Student: A proline at the start of a helix, with several binder side chains gathered around it, marks this site on a cullin neddylation domain-containing protein from Digenea. The binder is a nanobody, and I number each chain sequentially rather than by an antibody scheme.

The target is: MPLTPENQVQSITVKESEPERQETRARADENRRYVIEATIVRVMKARKTLGHGQLVVEVIEQLKSRFVPTPVMIKQRIESLIEREFLARMEDDRRVYRYLA

The starting nanobody is: DVQLVESGGGLVQPGGSLRLSCAASGRPLSKFLTGWFRQAPGKAREFVVAIYPNDATYDAVSLEGRFTISRDNAKNTVYLQINSLRPEDTAVYYCASVGVNDLGEDSEEGLFDYWGQGTLVTVSS

Co-folded model of the target and the binder:
């Protein structure tokens, strides 16, 4: 947290307002989503085909030094990538993903 | 199959600490996502903390980091360290796990296939 405060009160204290904290959290969440998606794409590009559980493990392995996503966060990013046609589910086993491009 | 047995529960004073154990048999927890849940009397069961096979952990934000999970692969046991105990931490604590290859896409509680029978923690004034 920077030592230089936003000048919002008489004492010139280093404290974010509630709206500023919410904006900072939203930007961090967007960055986390981007990092998770980039990681998923990198793994799938290398593997071509991978099951859901194994994809989760590989994503966590690559990200653990930065932050630890929950299984739900990873699932949400996979679903976004499927909707945008970076990935597809295999027809014979929908728990397995295939890289599209 | 995996069987989970929790232990270490008991009566503690506010401000104290407690370590719970979850001993597993059947299959190694090093290949499982393993976590802790708790259920206070009259309340829904809630997620506390979990550990991935690679030792990465995540917890419920509302618990303010007072709960720490770890795993001892040699003993096939997962631990829950509870610090700065408060009366509202009184609950039955459950260990739960799921094999990585069986990890589904559902909610937090719905992800877990195997459950222990629980160990009671009472924080009394």
């Amino acid at each position: 947290m920077p030592l230089t405060p936003e000048n919002q009160v008489q004492s010139i204290t280093v404290k974010e307002s509630e709206p500023e904290r919410q904006e900072t959290r939203a930007r961090a969440d967007e960055n986390r989503r981007y990092v998770i998606e980039a990681t998923i794409v990198r793994v799938m590009k290398a593997r071509k085909t991978l099951g859901h559980g194994q994809l989760v493990v590989e994503v966590i392995e690559q990200l653990k030094s930065r932050f630890v996503p929950t299984p739900v966060m990873i699932k949400q990013r996979i679903e976004s990538l499927i909707e945008r046609e970076f990935l597809a589910r295999m027809e014979d086993d929908r728990r397995v993903y295939r890289y599209l491009a | 199959d995996v069987q989970l047995v929790e232990s270490g529960g008991g009566l503690v004073q506010p401000g104290g600490s407690l370590r719970l154990s979850c001993a597993a048999s059947g299959r190694p927890l090093s290949k499982f996502l393993t976590g802790w849940f708790r259920q206070a009397p009259g309340k829904a069961r809630e997620f506390v903390v979990a550990i991935y096979p690679n030792d990465a952990t995540y917890d419920a934000v509302s618990l303010e980091g007072r709960f720490t999970i770890s795993r001892d692969n040699a003993k096939n046991t997962v631990y829950l360290q509870i610090n700065s105990l408060r009366p509202e931490d009184t609950a039955v604590y459950y260990c739960a796990s799921v094999g990585v290859n069986d990890l589904g896409e559902d909610s937090e509680e719905g992800l877990f296939d195997y459950w222990g029978q629980g160990t009671l923690v009472t924080v009394s004034s």

How do they fit together?

Tutor: The interfaces and the binding changes we discuss are all computed, and none is measured. That proline is the target's Pro71, flanked by the binder's Tyr52 and Tyr58 from CDR2 and Leu111 from CDR3. CDR2 also reaches the target's Ile60, Glu61 and Val68. CDR3 runs over the target's His52 to Val57 and places its Glu105 near the target's Lys75 and Arg89. We compare each mutant with the working design, the best so far.

Student: What does Thr57Glu do in CDR2?

Tutor: It is predicted to diminish binding. The threonine only grazes the target's Val68, as does the glutamate, so the new charge gains no partner. The binder's Glu105 also moves away from the like-charged target Glu79, which ought to help, so the contacts don't explain the loss.

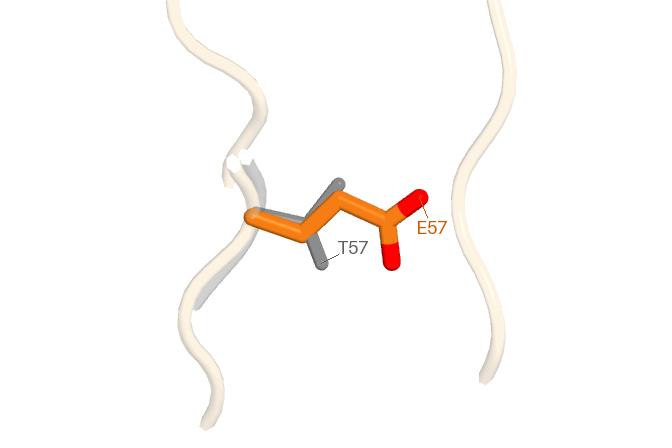
Thr57Glu has no target residue near enough to draw; close-ups show the old side chain in gray, the new one in orange and target residues in blue. Dashes in these pictures mark polar contacts in a single prediction; the text follows the consensus of the predictions, so the two can differ.

Student: And Asn54Tyr, in the same loop?

Tutor: The predicted effect is strongly negative. The asparagine hydrogen-bonds to the target's Glu61, whereas the tyrosine mutant has no reliable docked arrangement. A rigid ring may be too bulky against this helix.

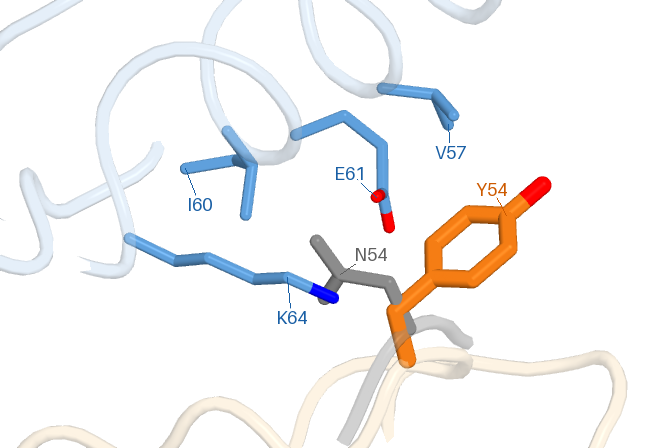
Asn54Tyr is shown with the target's Val57, Ile60, Glu61 and Lys64.

Student: Tyr52Phe removes just a hydroxyl. What happens?

Tutor: Predicted affinity decreases. The tyrosine lies against the target's Ile60, Val68 and Pro71 and hydrogen-bonds to the backbone of Pro69. Phenylalanine keeps Ile60 and Pro71 but loses the bond and the Val68 contact. The hydroxyl probably fastens the ring in this otherwise greasy patch.

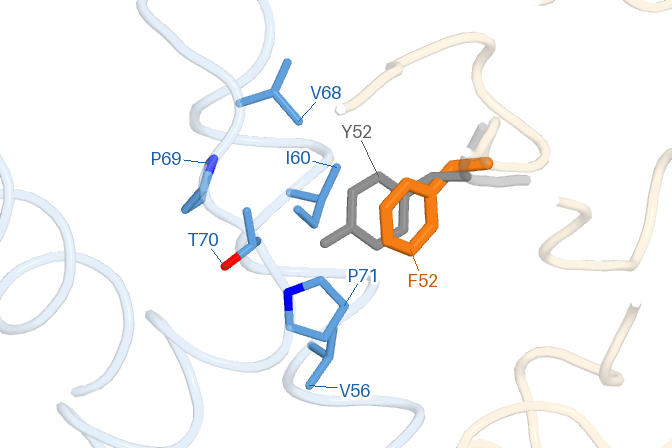
Tyr52Phe is shown with the target's Ile60, Val68, Pro69 and Pro71.

Student: What about Leu33Val + Gly104Ile, in CDR1 and CDR3?

Tutor: That mutant is a poorer predicted binder. Leu33 brushes the target's Pro71, and valine makes no lasting contact. The backbone hydrogen bond at position 104 switches from the target's His52 to Lys75.

CDR3 rearranges around it. The binder's Asn101 and Asp102 engage the target's Arg95, and Leu103 bonds to His52 through the backbone. But the binder's Val100 leaves the target's Val57, and Glu105 loses its His52 packing and its backbone bond to Lys75. The new contacts apparently don't repay the old, though neither mutation can be blamed alone.

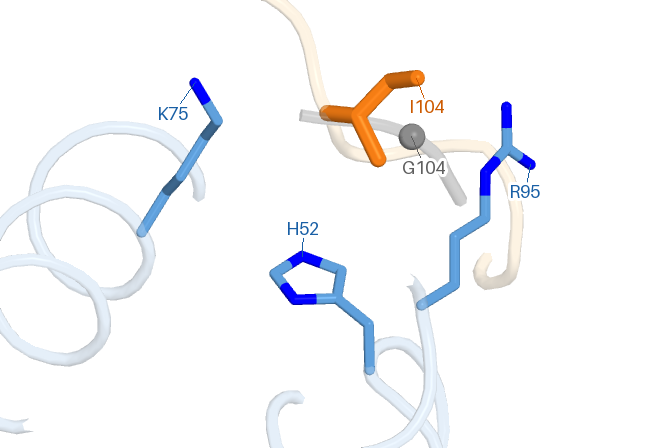
Gly104Ile is shown with the target's His52, Lys75 and Arg95.

Student: How does Leu111Glu fare, later in CDR3?

Tutor: It is predicted to be damaging. Leucine rests on the target's Pro71, while glutamate finds no stable contact. A proline ring offers a nonpolar surface and nothing to pair with a charge, which probably explains the loss.

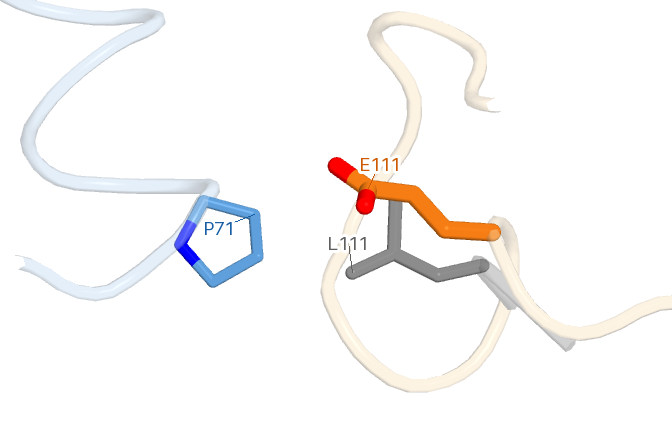
Leu111Glu is shown with the target's Pro71.

Student: Back in CDR2, what about Tyr52Val?

Tutor: The predicted effect is negative. Valine still touches the target's Ile60 but gives up Val68, Pro71 and the bond to Pro69. The binder's Ala56 slides from Val68 to the target's Ile60 and Lys64, and Asn54 settles against Glu61. Valine seems too short to span the patch as tyrosine does.

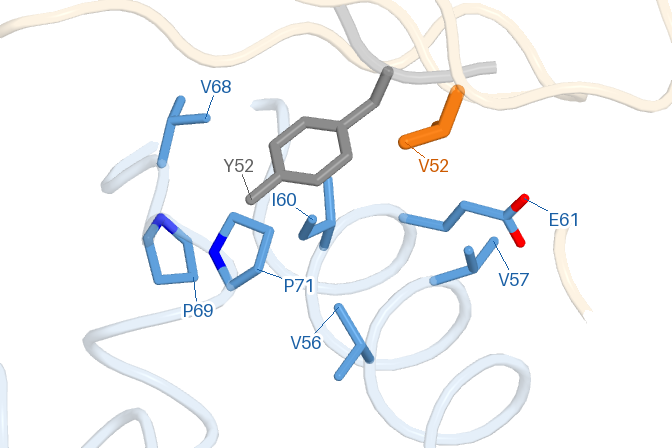
Tyr52Val is shown with the target's Ile60, Val68, Pro69 and Pro71.

Student: And Tyr52Pro?

Tutor: Predicted affinity decreases sharply. Proline contacts the target's Ile60 and Glu61 in place of the tyrosine's wider reach, and the nanobody shifts. The binder's Ala56 leaves Val68 and Tyr58 leaves Thr70 and Pro71, with framework residues Phe47 and Val49 taking over those target surfaces. This suggests that Tyr52 helps position its neighbors too.

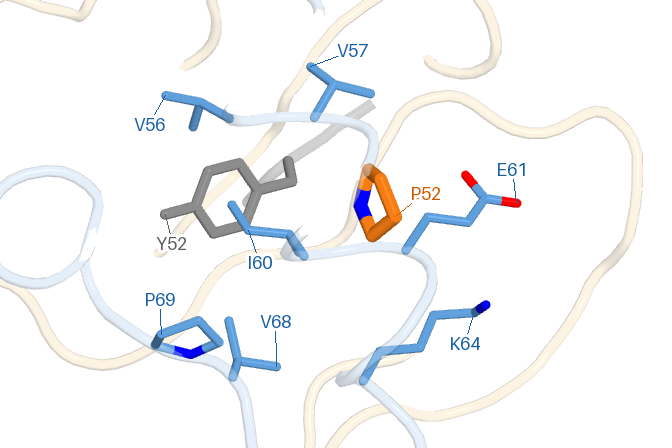
Tyr52Pro is shown with the target's Ile60, Glu61, Val68 and Pro69.

Student: What does Asn101Val do in CDR3?

Tutor: It is predicted to be severely damaging. The asparagine hydrogen-bonds to the target's Gln54, and with valine no trustworthy complex emerges. A branched, nonpolar side chain may suit this polar spot or the loop's shape badly, but that doesn't show the bond itself is needed.

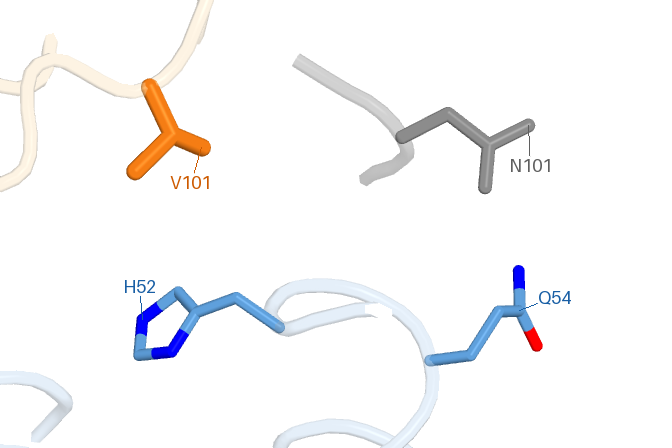
Asn101Val, laid onto the earlier design's pose, is shown with the target's His52 and Gln54.

Student: And Gly99Pro, near the start of that loop?

Tutor: It is predicted to boost binding, and it joins the working design. Neither glycine nor proline holds a contact with the target, so contacts don't account for the gain. Proline restricts the backbone and may steady CDR3 in a useful shape.

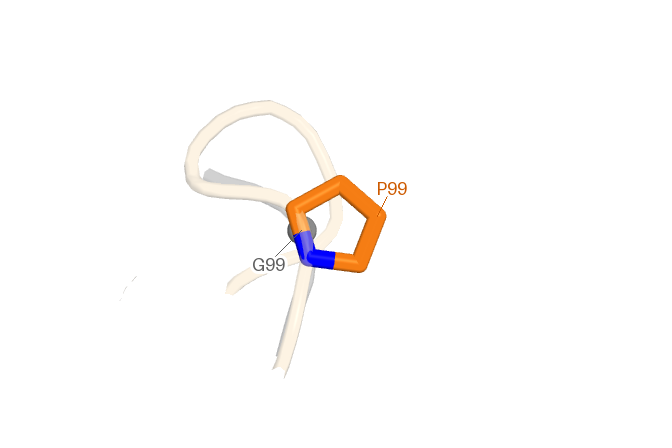
Gly99Pro is shown with no target residue close enough to draw.

Student: With that proline in place, what about Asn101Ser?

Tutor: It is predicted to be tolerated, with essentially no change, so we keep asparagine. In this working design Asn101 only skims the target's Gln54, and serine has no persistent contact. There seems to be little interaction here to lose.

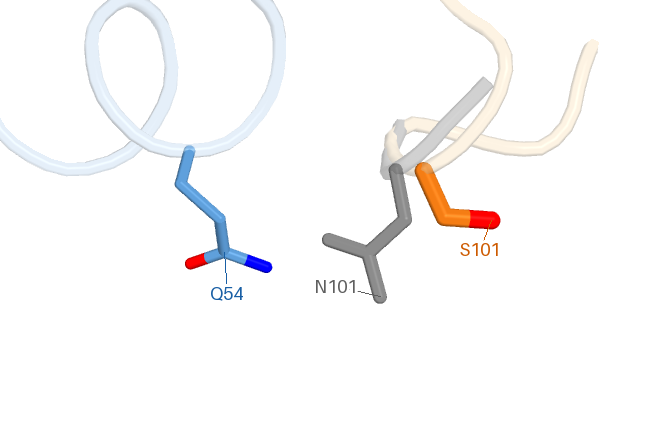
Asn101Ser is shown with the target's Gln54.

Student: How does Asn54Trp do in CDR2?

Tutor: It is a much poorer predicted binder. Asparagine both touches and hydrogen-bonds to the target's Glu61. Tryptophan spreads over Val57, Ile60, Glu61 and Lys64 without that bond, and the binder's Leu103 comes off the target's Val56. As with tyrosine, bulk looks like the problem: the ring may prop the partners apart.

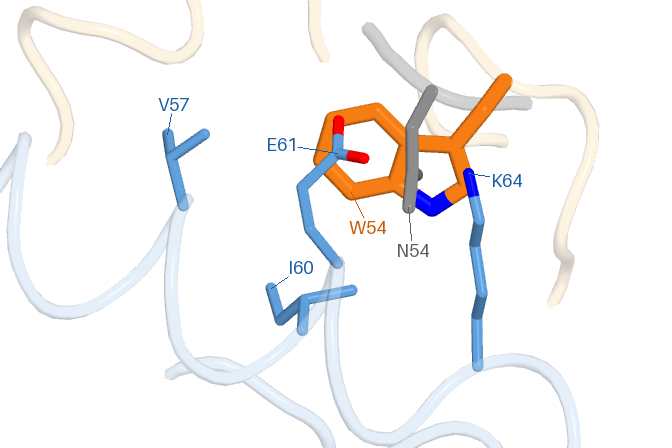
Asn54Trp is shown with the target's Val57, Ile60, Glu61 and Lys64.

Student: And Asn54Gln?

Tutor: Predicted affinity increases, and we carry the glutamine forward. It trades the asparagine's contacts with the target's Glu61 for a hydrogen bond to the backbone of Val57 and packing against Ile60. The extra methylene probably lets a slim amide reach the helix backbone without the crowding of a ring.

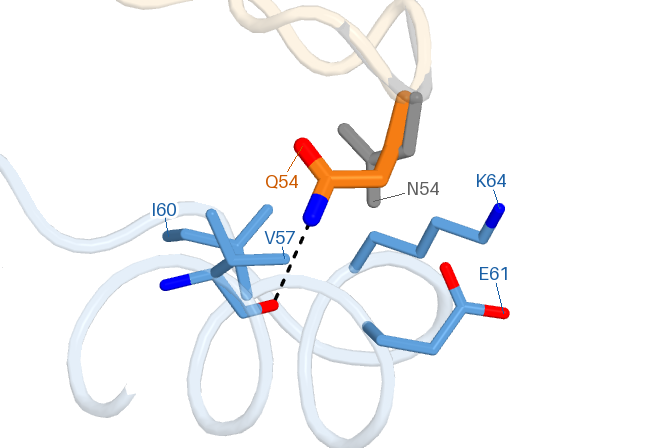
Asn54Gln is shown with the target's Val57, Ile60, Glu61 and Lys64.

Student: What about Asn101Asp in CDR3?

Tutor: The predicted effect is neutral, so asparagine stays. In place of a glancing touch on the target's Gln54, the aspartate forms a backbone hydrogen bond with the target's Arg95, as do the binder's Asp102 and Leu103. These bring no net predicted gain. Small polar residues seem interchangeable here, unlike valine in the earlier background.

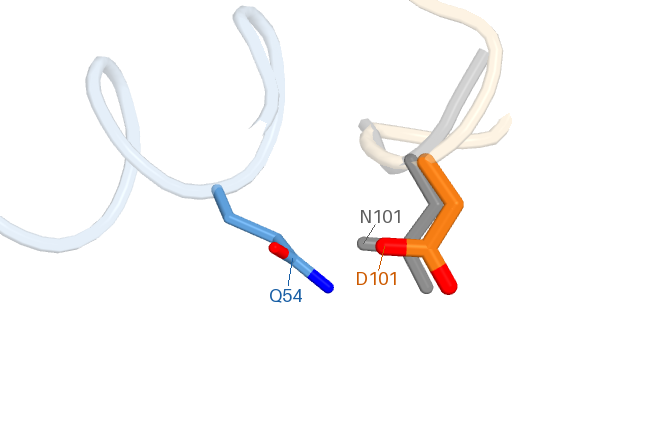
Asn101Asp is shown with the target's Gln54.

Student: What happens with Tyr52Asn + Leu103Phe?

Tutor: The pair is predicted to diminish binding greatly. Tyr52 normally fills the patch by the target's Pro71 and Leu103 covers Val56, but this mutant cannot be placed with confidence. Losing the tyrosine is a plausible cause given the other substitutions there, though the larger phenylalanine could contribute.

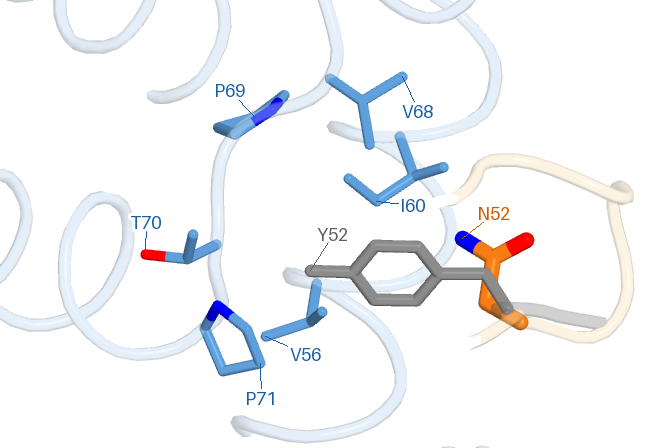
Tyr52Asn, laid onto the earlier design's pose, is shown with the target's Ile60, Val68, Pro69 and Pro71.

Student: And Tyr52Asp + Ala56Leu, both in CDR2?

Tutor: Predicted affinity decreases steeply, again with no dependable pose. Both original residues lean on the target's Val68. Aspartate would bring a charge into a nonpolar patch, and leucine may crowd the space alanine occupies, but we can't separate the effects.

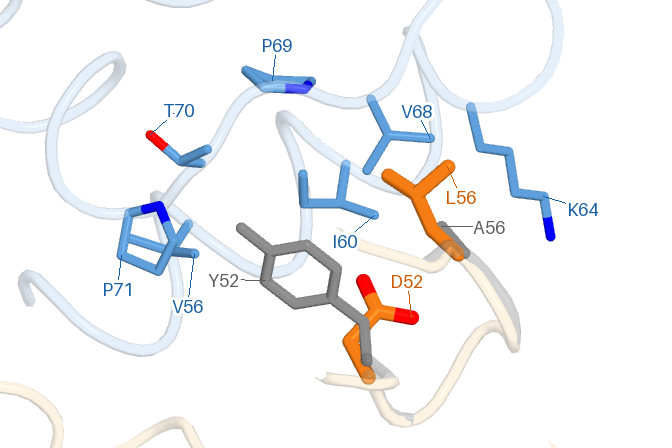
Tyr52Asp + Ala56Leu, laid onto the earlier design's pose, is shown with the target's Ile60, Lys64, Val68 and Pro71.

Student: How about Val100Ala + Ser107Asp, both in CDR3?

Tutor: The combination is predicted to be advantageous, and both enter the working design. Valine sits against the target's Val57, whereas alanine only brushes Gly53 and Val57. Ser107 has no regular partner, but aspartate packs against the target's Val72 and forms a salt bridge with Lys75. The binder's Gln54 also gains contact with the target's Glu61. The salt bridge is an appealing explanation, but neither mutation appears alone, so the credit stays with the pair.

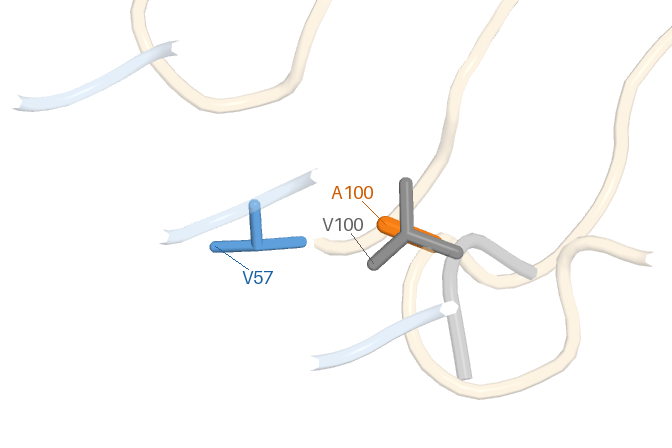
Val100Ala is shown with the target's Val57.

Student: And Thr57Asn + Gly104Ala, in CDR2 and CDR3?

Tutor: The predicted effect is heavily negative. Thr57 scarcely meets the target's Val68 and Gly104 makes a backbone hydrogen bond with His52, but the mutant has no convincing placement. The loop may need glycine's flexibility, which would fit the earlier isoleucine mutant. Yet both Gly104 mutations come with a partner, and changing Thr57 alone also lowers predicted affinity.

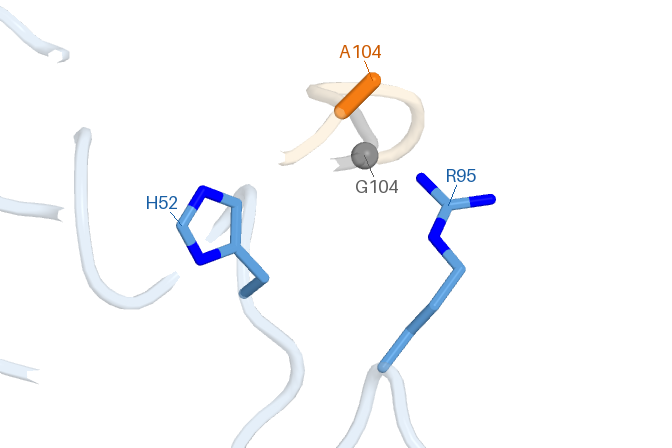
Gly104Ala is shown with the target's His52 and Arg95.

Student: Which design comes out best overall?

Tutor: The one carrying Asn54Gln + Gly99Pro + Val100Ala + Ser107Asp. It is a far better predicted binder than the start, with a confidently modelled interface.

Its sequence is: DVQLVESGGGLVQPGGSLRLSCAASGRPLSKFLTGWFRQAPGKAREFVVAIYPQDATYDAVSLEGRFTISRDNAKNTVYLQINSLRPEDTAVYYCASVPANDLGEDDEEGLFDYWGQGTLVTVSS

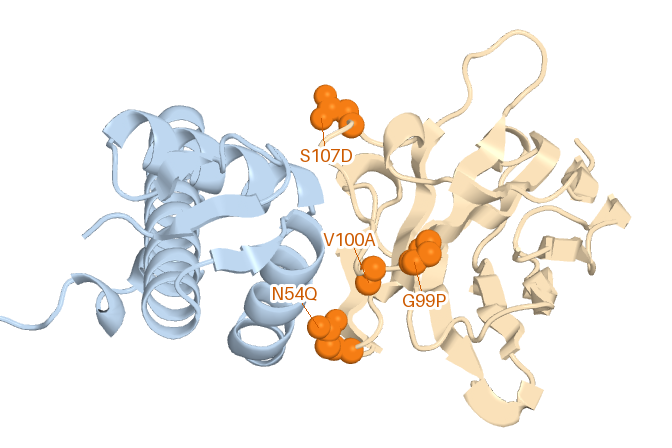
The whole final complex shows the target in pale blue, the binder in pale orange and the side chains that differ from the start as orange spheres.

Student: So what does this target want from a binder?

Tutor: The predictions favor nonpolar cover for the target's Ile60, Val68 and Pro71. That means tyrosine at binder position 52, its hydroxyl reaching the Pro69 backbone, and a hydrophobic residue such as leucine at 111, with Ala56 and Tyr58 alongside. At binder position 54 they favor glutamine's slender amide.

In CDR3 they favor Pro99, and Ala100 together with Asp107. The favored design keeps Leu103 on the target's Val56 and Gly104 by His52, while the acidic Glu105 and Asp107 pair with the target's Arg89 and Lys75 respectively. Binder position 101 accepts small polar residues.

The predictions argue against replacing the binder's Tyr52, and against large rings at 54, valine at 101 and glutamate at 57 or 111. Less certainly, they discourage adding a side chain at 104.